# Reshaping a nanobody surface against HigA

The target is the HigA family addiction module antidote protein, from bacteria.

Target sequence: MKKQFKNTYEPNSISPPGNTLAELLEEIGMSQKDFAKRCELPEKTINEVIEAKFSISPEIALQFQRVLGTPAEFWNSREFRYREYLACKKENEMLQKEKNCKK

Starting nanobody, numbered straight along the chain: QVQLQESGGGLVQPGGSLRLSCAASGSVSSIYFMGWYRQDPGKGRELVALIFRRGLTDYAGSVKGRFTISRDNAKNTVYLEMSSLKPEDTAVYYCNAGLLLSPDEHEGFWGQGTQVTVSS

Folding the sequences together gives this model.
């Protein structure tokens, strides 16, 4: 039961790939603990990916592909775009510029 | 079991458009994503576009802005609308579906492929 974990939605932001992972696990009815076991990863790692506290490495993307069938390229691309968006947003805040980060 | 049938490929001039279709049959209620890959001879397959059951879409950078993936749930059919086609888009295009069979099972299925050729 993960009703306390919320997908953060901001209309003018890009969502982390962990939101998509949480949605897929809910849809297939697989717990984070069971998913972590199948991926051969610590449950803490999965929890932190979902909370956007841990990056999806290329190796993790392949493990997600093996367990869920979703392409590793999807995970890699989404992680890169999320990190690029965060970097751009942080730079705008430092420079007090209007937001012009790509979504 | 799911069967996937692609159609809509063909020969088109640069700058042209094509619409690919992928009709799914069988256990279609179990599909939780569908997508398109393409493959040049001698190279690995490249992911082109994905669409998830809940509507999220994603695209390869090389096709973003030119290709659109969409779904007609009533027909269990996914489309790839390709515009501003370039010679480098020439490839065999494969439909793919990921299935949700149970909490402990998933399967992936592929179509036979449809040729897209962009040439003068």

No assay stands behind anything here: the structures, and every effect on binding, are predicted by a model.

## CDR2 and CDR1 near L24 and F74

The first mutant carries L56→F, in the nanobody's CDR2, and the mutation is expected to hurt badly. In the starting design, L56 packs against T20 and F74 of the target. Phenylalanine is also hydrophobic, but bulkier, and the model finds no placement for the mutant that can be trusted. One inference is that this spot has little room for a larger side chain. The starting design stays the best so far.

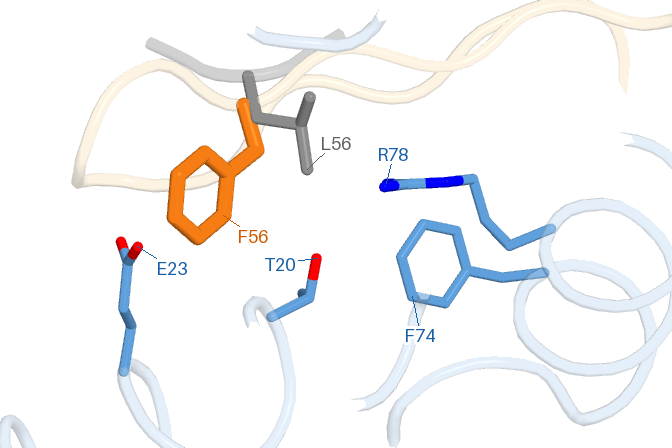
Close-up of L56→F, with the old side chain in gray, the new one in orange and target residues T20, E23, F74 and R78 in blue. Here and below, any dashes link polar atoms that lie close in one sampled model; the text follows the consensus of the predictions, so the two can differ.

Next comes Y32→R, in CDR1, again made on the starting design. It too is expected to hurt badly. Y32 rests on the target's L24, a greasy leucine. Arginine swaps the aromatic ring for a long, charged chain, which is probably a poor partner for leucine. The predicted pose is again too uncertain to say where R32 goes, and the mutation is dropped.

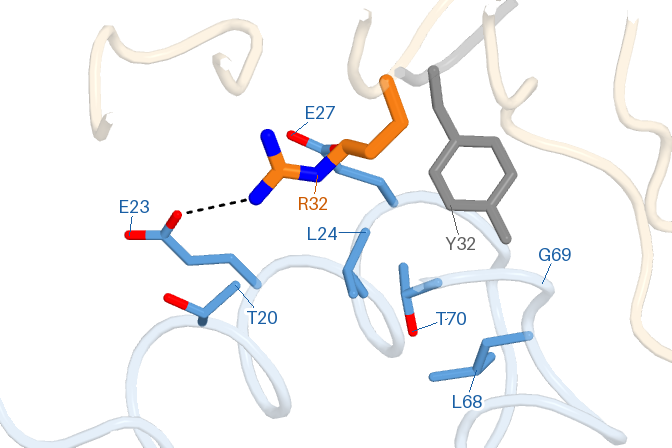
Close-up of Y32→R, with target residues T20, L24, E23, E27, L68, G69 and T70.

## CDR3 opposite R38

The third mutant, D104→Y, changes a CDR3 residue, and this mutation is expected to help. In the starting design, D104 packs on the target's R38 and forms a salt bridge with it. Y104 gives up that charge pair. In return it packs on M30 as well as R38, hydrogen-bonds to D34, and makes a hydrogen bond to R38 through its own backbone. A likely reason for the gain is that the larger aromatic side chain covers more of the target than the short acid could, while its hydroxyl still offers polarity. D104→Y is carried forward in the best design so far.

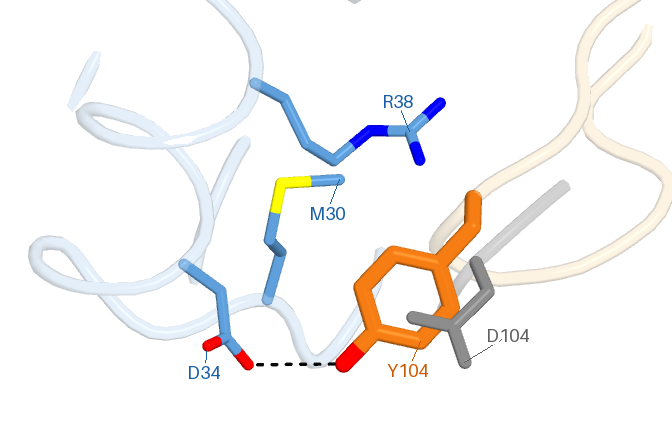
Close-up of D104→Y, with target residues M30, D34 and R38.

## CDR1 and CDR2 around L24, T70 and P71

With Y104 in place, position 32 is changed again, this time by Y32→V. The mutation is expected to hurt badly. In this design, Y32 packs on the target's L24 and T70 and hydrogen-bonds to the backbone of L68. Valine is hydrophobic but much smaller, and it has no hydroxyl, so it can't make that hydrogen bond. The model offers no reliable pose for the mutant, so its new contacts can't be read. The best design so far keeps its tyrosine.

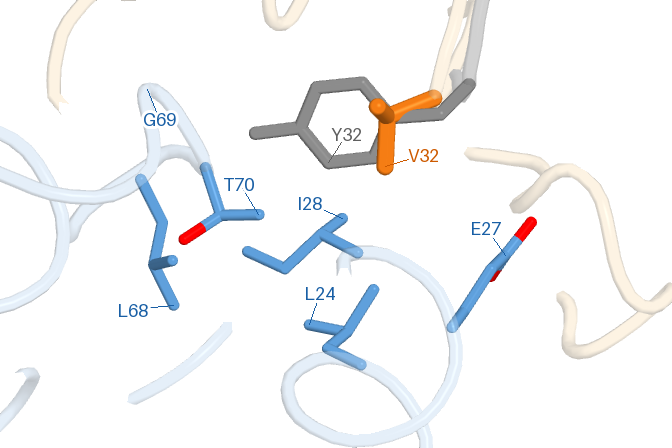
Close-up of Y32→V on the design carrying Y104, with target residues L24, E27, I28, L68, G69 and T70.

The same tyrosine is then replaced by serine. Y32→S is expected to hurt, though less severely than valine. S32 reaches only the edge of the target's E27, and the contacts with L24, T70 and L68 are gone. Elsewhere, F52 picks up T20 and L100 picks up L68, but Y104 loses M30 and its hydrogen bond to D34, and L47 loses its backbone hydrogen bond to E73. Serine is probably too small to fill the space the ring occupied. Why it should fare better than valine, the contacts don't say. It isn't kept.

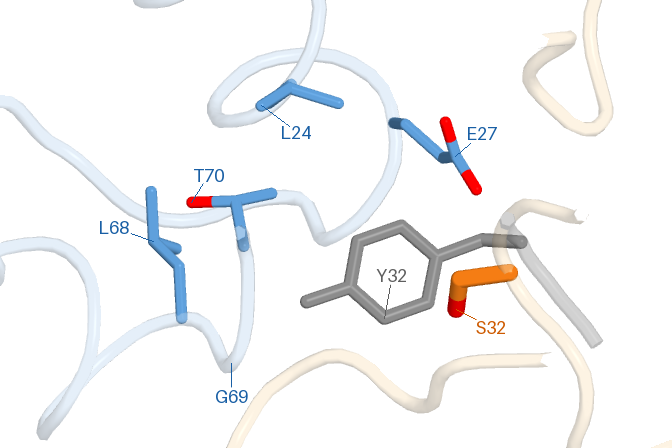
Close-up of Y32→S, with target residues L24, E27, L68, G69 and T70.

In CDR2, L50→V is expected to hurt badly, even though it is a mild change on paper. L50 packs on both P71 and F74 of the target, while V50 holds only F74. Y37 moves onto P71, and Y59 gains a backbone hydrogen bond to R81, but neither rescues the mutant in the prediction. The shorter side chain plausibly leaves P71 less well covered. L50 stays.

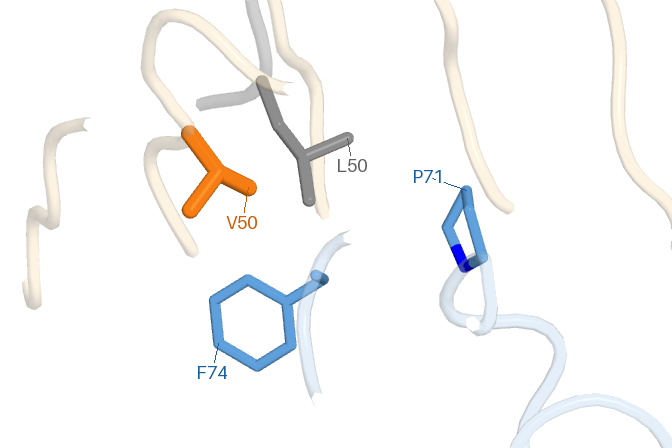
Close-up of L50→V, with target residues P71 and F74.

## CDR3 beyond the main contacts

E107→Y alters a CDR3 residue that makes no steady contact with the target. The mutation is expected to hurt. Y107 makes no steady contact either, and the only changes are gains elsewhere: Y37 packs on the target's P71 and D58 on R78. The contacts therefore don't explain the loss. Glutamate remains at 107.

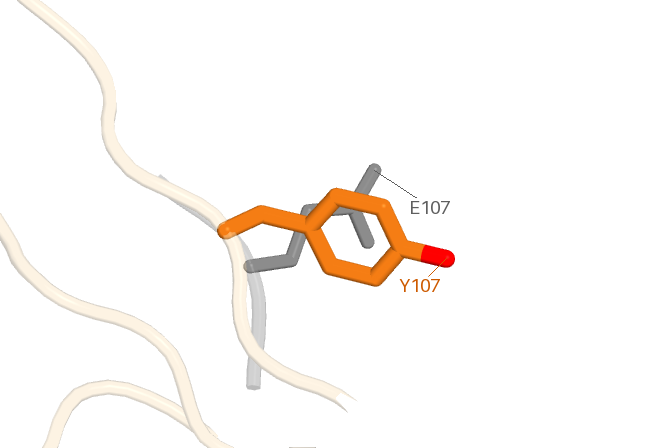
Close-up of E107→Y, where no target residue is close enough to be drawn.

Another CDR3 residue without a steady contact is G98, and the mutant here carries G98→V. It is expected to help. V98 only grazes the target's G69, but H106, also in CDR3, now hydrogen-bonds to the backbone of G69. On the other side of the ledger, L56 no longer packs on T20. Valine adds a small hydrophobic side chain where glycine has none, though so slight a direct contact seems unlikely to account for the whole gain. V98 joins Y104 in the best design so far.

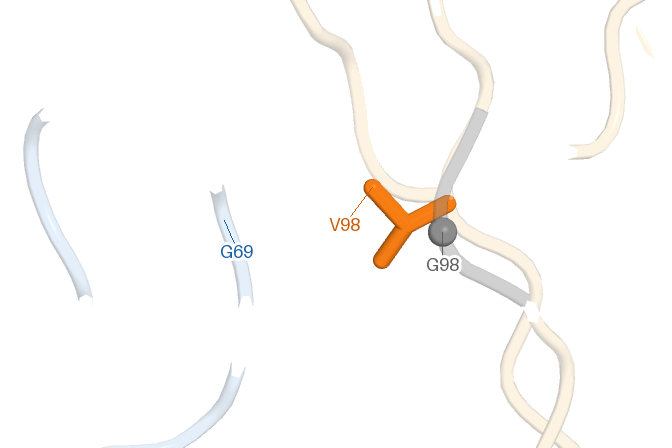
Close-up of G98→V, with target residue G69.

## CDR2 and CDR1 along L24, E27 and F74

F52→L, in CDR2, is expected to hurt. F52 packs on L24, T70 and F74 of the target. L52 stays greasy but has only loose contact with T20, L24 and F74, and it loses T70. Its neighbors rearrange: Y32 gains a hydrogen bond to the backbone of L68 but leaves I28, while L56 picks up T20 and R78 and L50 lets go of P71. The likeliest reading is that leucine lacks the broad aromatic face of phenylalanine. F52 is retained.

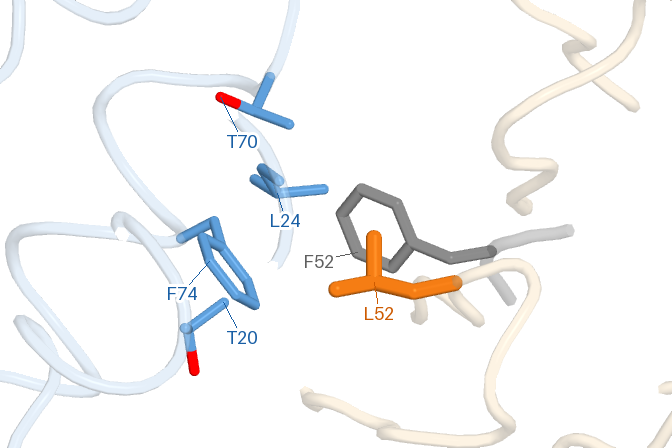
Close-up of F52→L, with target residues T20, L24, T70 and F74.

Y32→V returns, now on the design with both Y104 and V98, and once more it is expected to hurt badly. Here Y32 packs on the target's L24 and I28. This time the mutant's pose can be read: V32 has only a slight hold on L24 and none on I28. L56 regains T20, but D58 loses its salt bridge with R78. As before, valine is probably too small to replace the ring. Tyrosine stays.

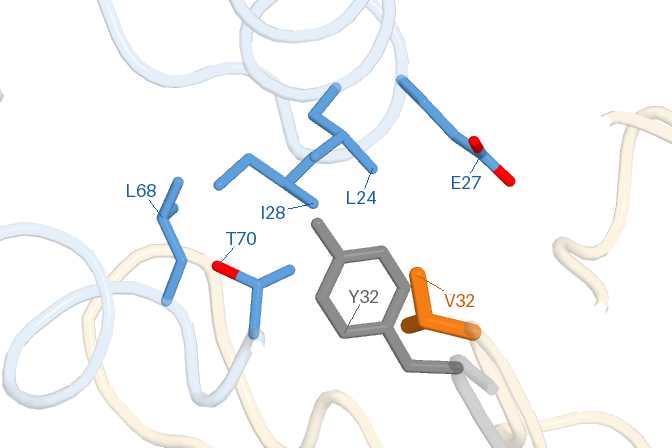
Close-up of Y32→V on the design carrying Y104 and V98, with target residues L24, E27, I28, L68 and T70.

R54→D reverses a charge in CDR2, and the mutation is expected to hurt badly. R54 hydrogen-bonds to the backbone of the target's E23 and packs on E27. The surroundings are acidic, so an aspartate there would probably be repelled where arginine is attracted. No dependable pose emerges for the mutant, so this rests on the old contacts alone. R54 is left in place.

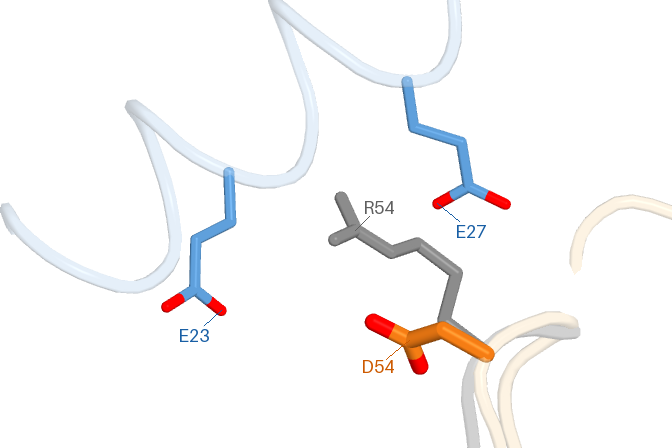
Close-up of R54→D, with the mutant laid onto the earlier design's pose and target residues E23 and E27 drawn.

## The I28–M30 turn and CDR1

P103→Y, in CDR3, is expected to hurt, despite a richer set of contacts. P103 packs on the target's I28. Y103 leaves I28 but packs on G29 and M30, and hydrogen-bonds to D34 and to the backbone of G29. On contacts alone this looks like an improvement, so they don't explain the result. The mutation isn't carried forward.

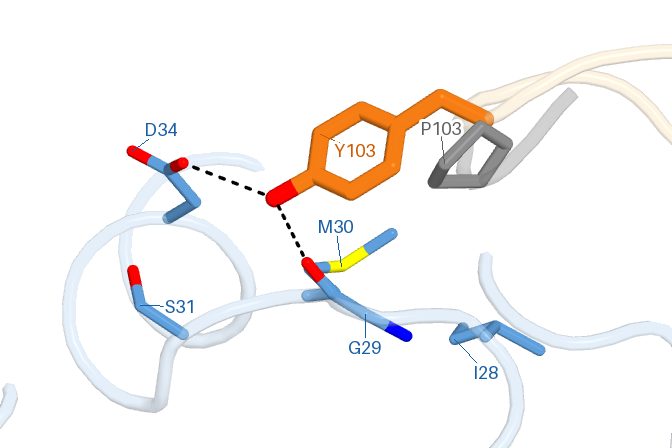
Close-up of P103→Y, with target residues I28, G29, M30, S31 and D34.

Y32→R is also tried again, on the design with Y104 and V98. It is still expected to hurt badly. R32 keeps its packing on the target's I28 and gains a hydrogen bond to the backbone of L68, while L56 picks up T20. What goes missing is Y32's packing on L24. A charged side chain is likely a weak substitute for an aromatic one beside that leucine. The best design so far is unchanged.

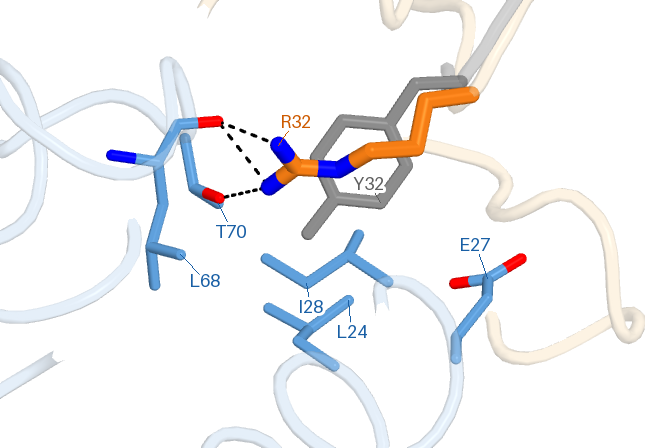
Close-up of Y32→R on the design carrying Y104 and V98, with target residues L24, E27, I28, L68 and T70.

At 103, proline is next exchanged for serine. P103→S is expected to make little difference either way. Packing on the target's I28 gives way to a hydrogen bond from the S103 side chain to the I28 backbone, so a polar contact seems to stand in for a greasy one. Losing the packing on I28 is thus not enough by itself to account for the poorer tyrosine mutant. With no clear gain, P103 is kept.

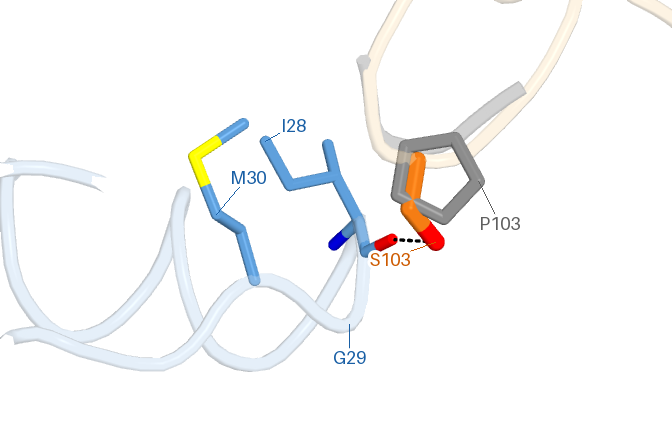
Close-up of P103→S, with target residues I28, G29 and M30.

## From G69–P71 to R78 and R81

F33→S removes an aromatic residue from CDR1, and it is expected to hurt badly. F33 packs on G69, T70 and P71 of the target, whereas S33 makes no steady contact. The whole pose shifts: Y37 moves onto P71, E73 and F74, while L47 loses E73, L50 loses P71 and F52 loses T70. Serine is presumably too small and too polar to fill the place of the ring. F33 stays.

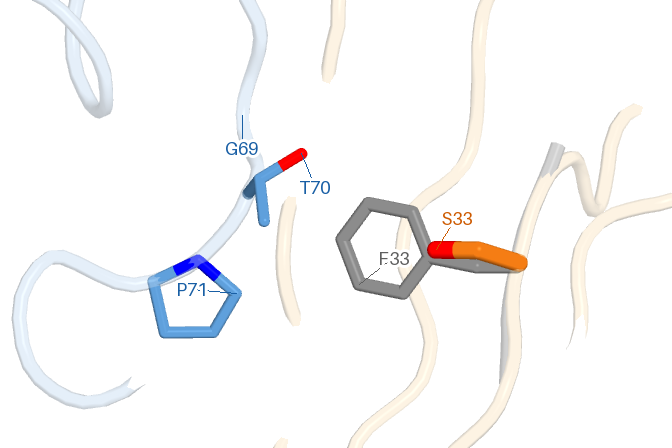
Close-up of F33→S, with target residues G69, T70 and P71.

D58→F, in CDR2, replaces an acid that packs on the target's F74 and R78 and forms salt bridges with R78 and R81. The mutation is expected to help. F58 surrenders both charge pairs, keeps its packing on F74 and R78, and adds S77. As an inference, a large aromatic side chain suits F74 and can also lie against an arginine, which may outweigh the lost charges. D58→F is carried forward.

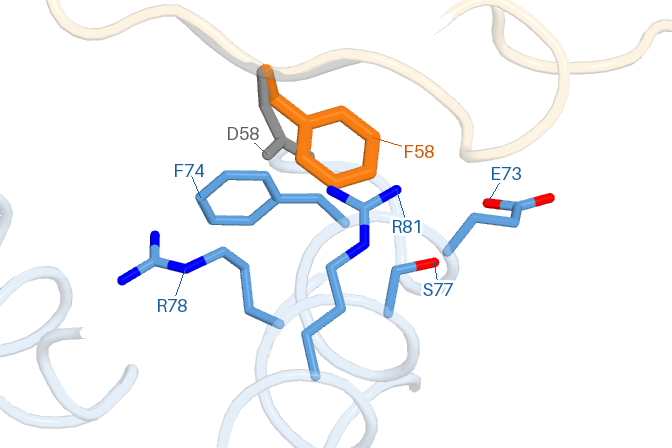
Close-up of D58→F, with target residues E73, F74, S77, R78 and R81.

## The final complex

The D58→F mutant is the best design overall. It combines D104→Y, G98→V and D58→F, and is expected to bind far better than the starting nanobody.

Final nanobody: QVQLQESGGGLVQPGGSLRLSCAASGSVSSIYFMGWYRQDPGKGRELVALIFRRGLTFYAGSVKGRFTISRDNAKNTVYLEMSSLKPEDTAVYYCNAVLLLSPYEHEGFWGQGTQVTVSS

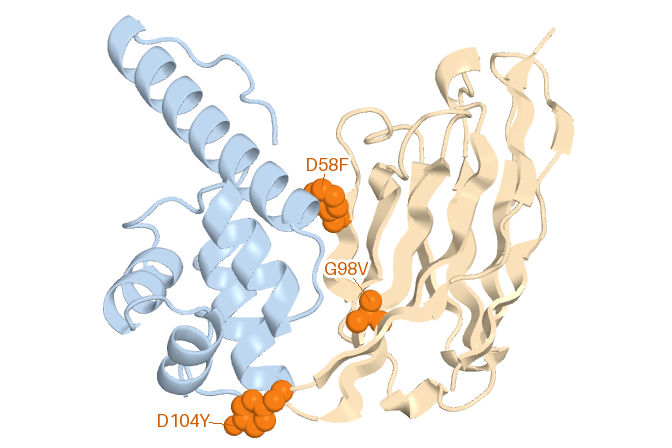
The whole final complex, with the target in pale blue, the nanobody in pale orange and the side chains that differ from the start as orange spheres.

## What HigA wants from a binder

The predictions favor a broad hydrophobic, largely aromatic surface. At 32, tyrosine beats arginine, valine and serine, and its packing on the target's L24 is the contact that every readable substitute weakens or loses. F33 on G69–P71, L50 on P71 and F74, and F52 on L24, T70 and F74 also appear to need their full size, since each smaller replacement tried is expected to hurt. Bigger isn't always better, though: phenylalanine at 56 and tyrosine at 103 are both expected to hurt, while serine at 103 is tolerated.

Charge matters most clearly beside E23 and E27, where the predictions favor arginine at 54 and warn against an acid. Near R38, R78 and R81, by contrast, acids that form salt bridges are not the best choice found: tyrosine at 104 and phenylalanine at 58 are each expected to do better. Valine at 98 is favored over glycine, and glutamate at 107 over tyrosine, for reasons the contacts leave largely open. R53, L100 and H106 also touch the target in the final model, but no mutation tests them, so their importance remains a guess.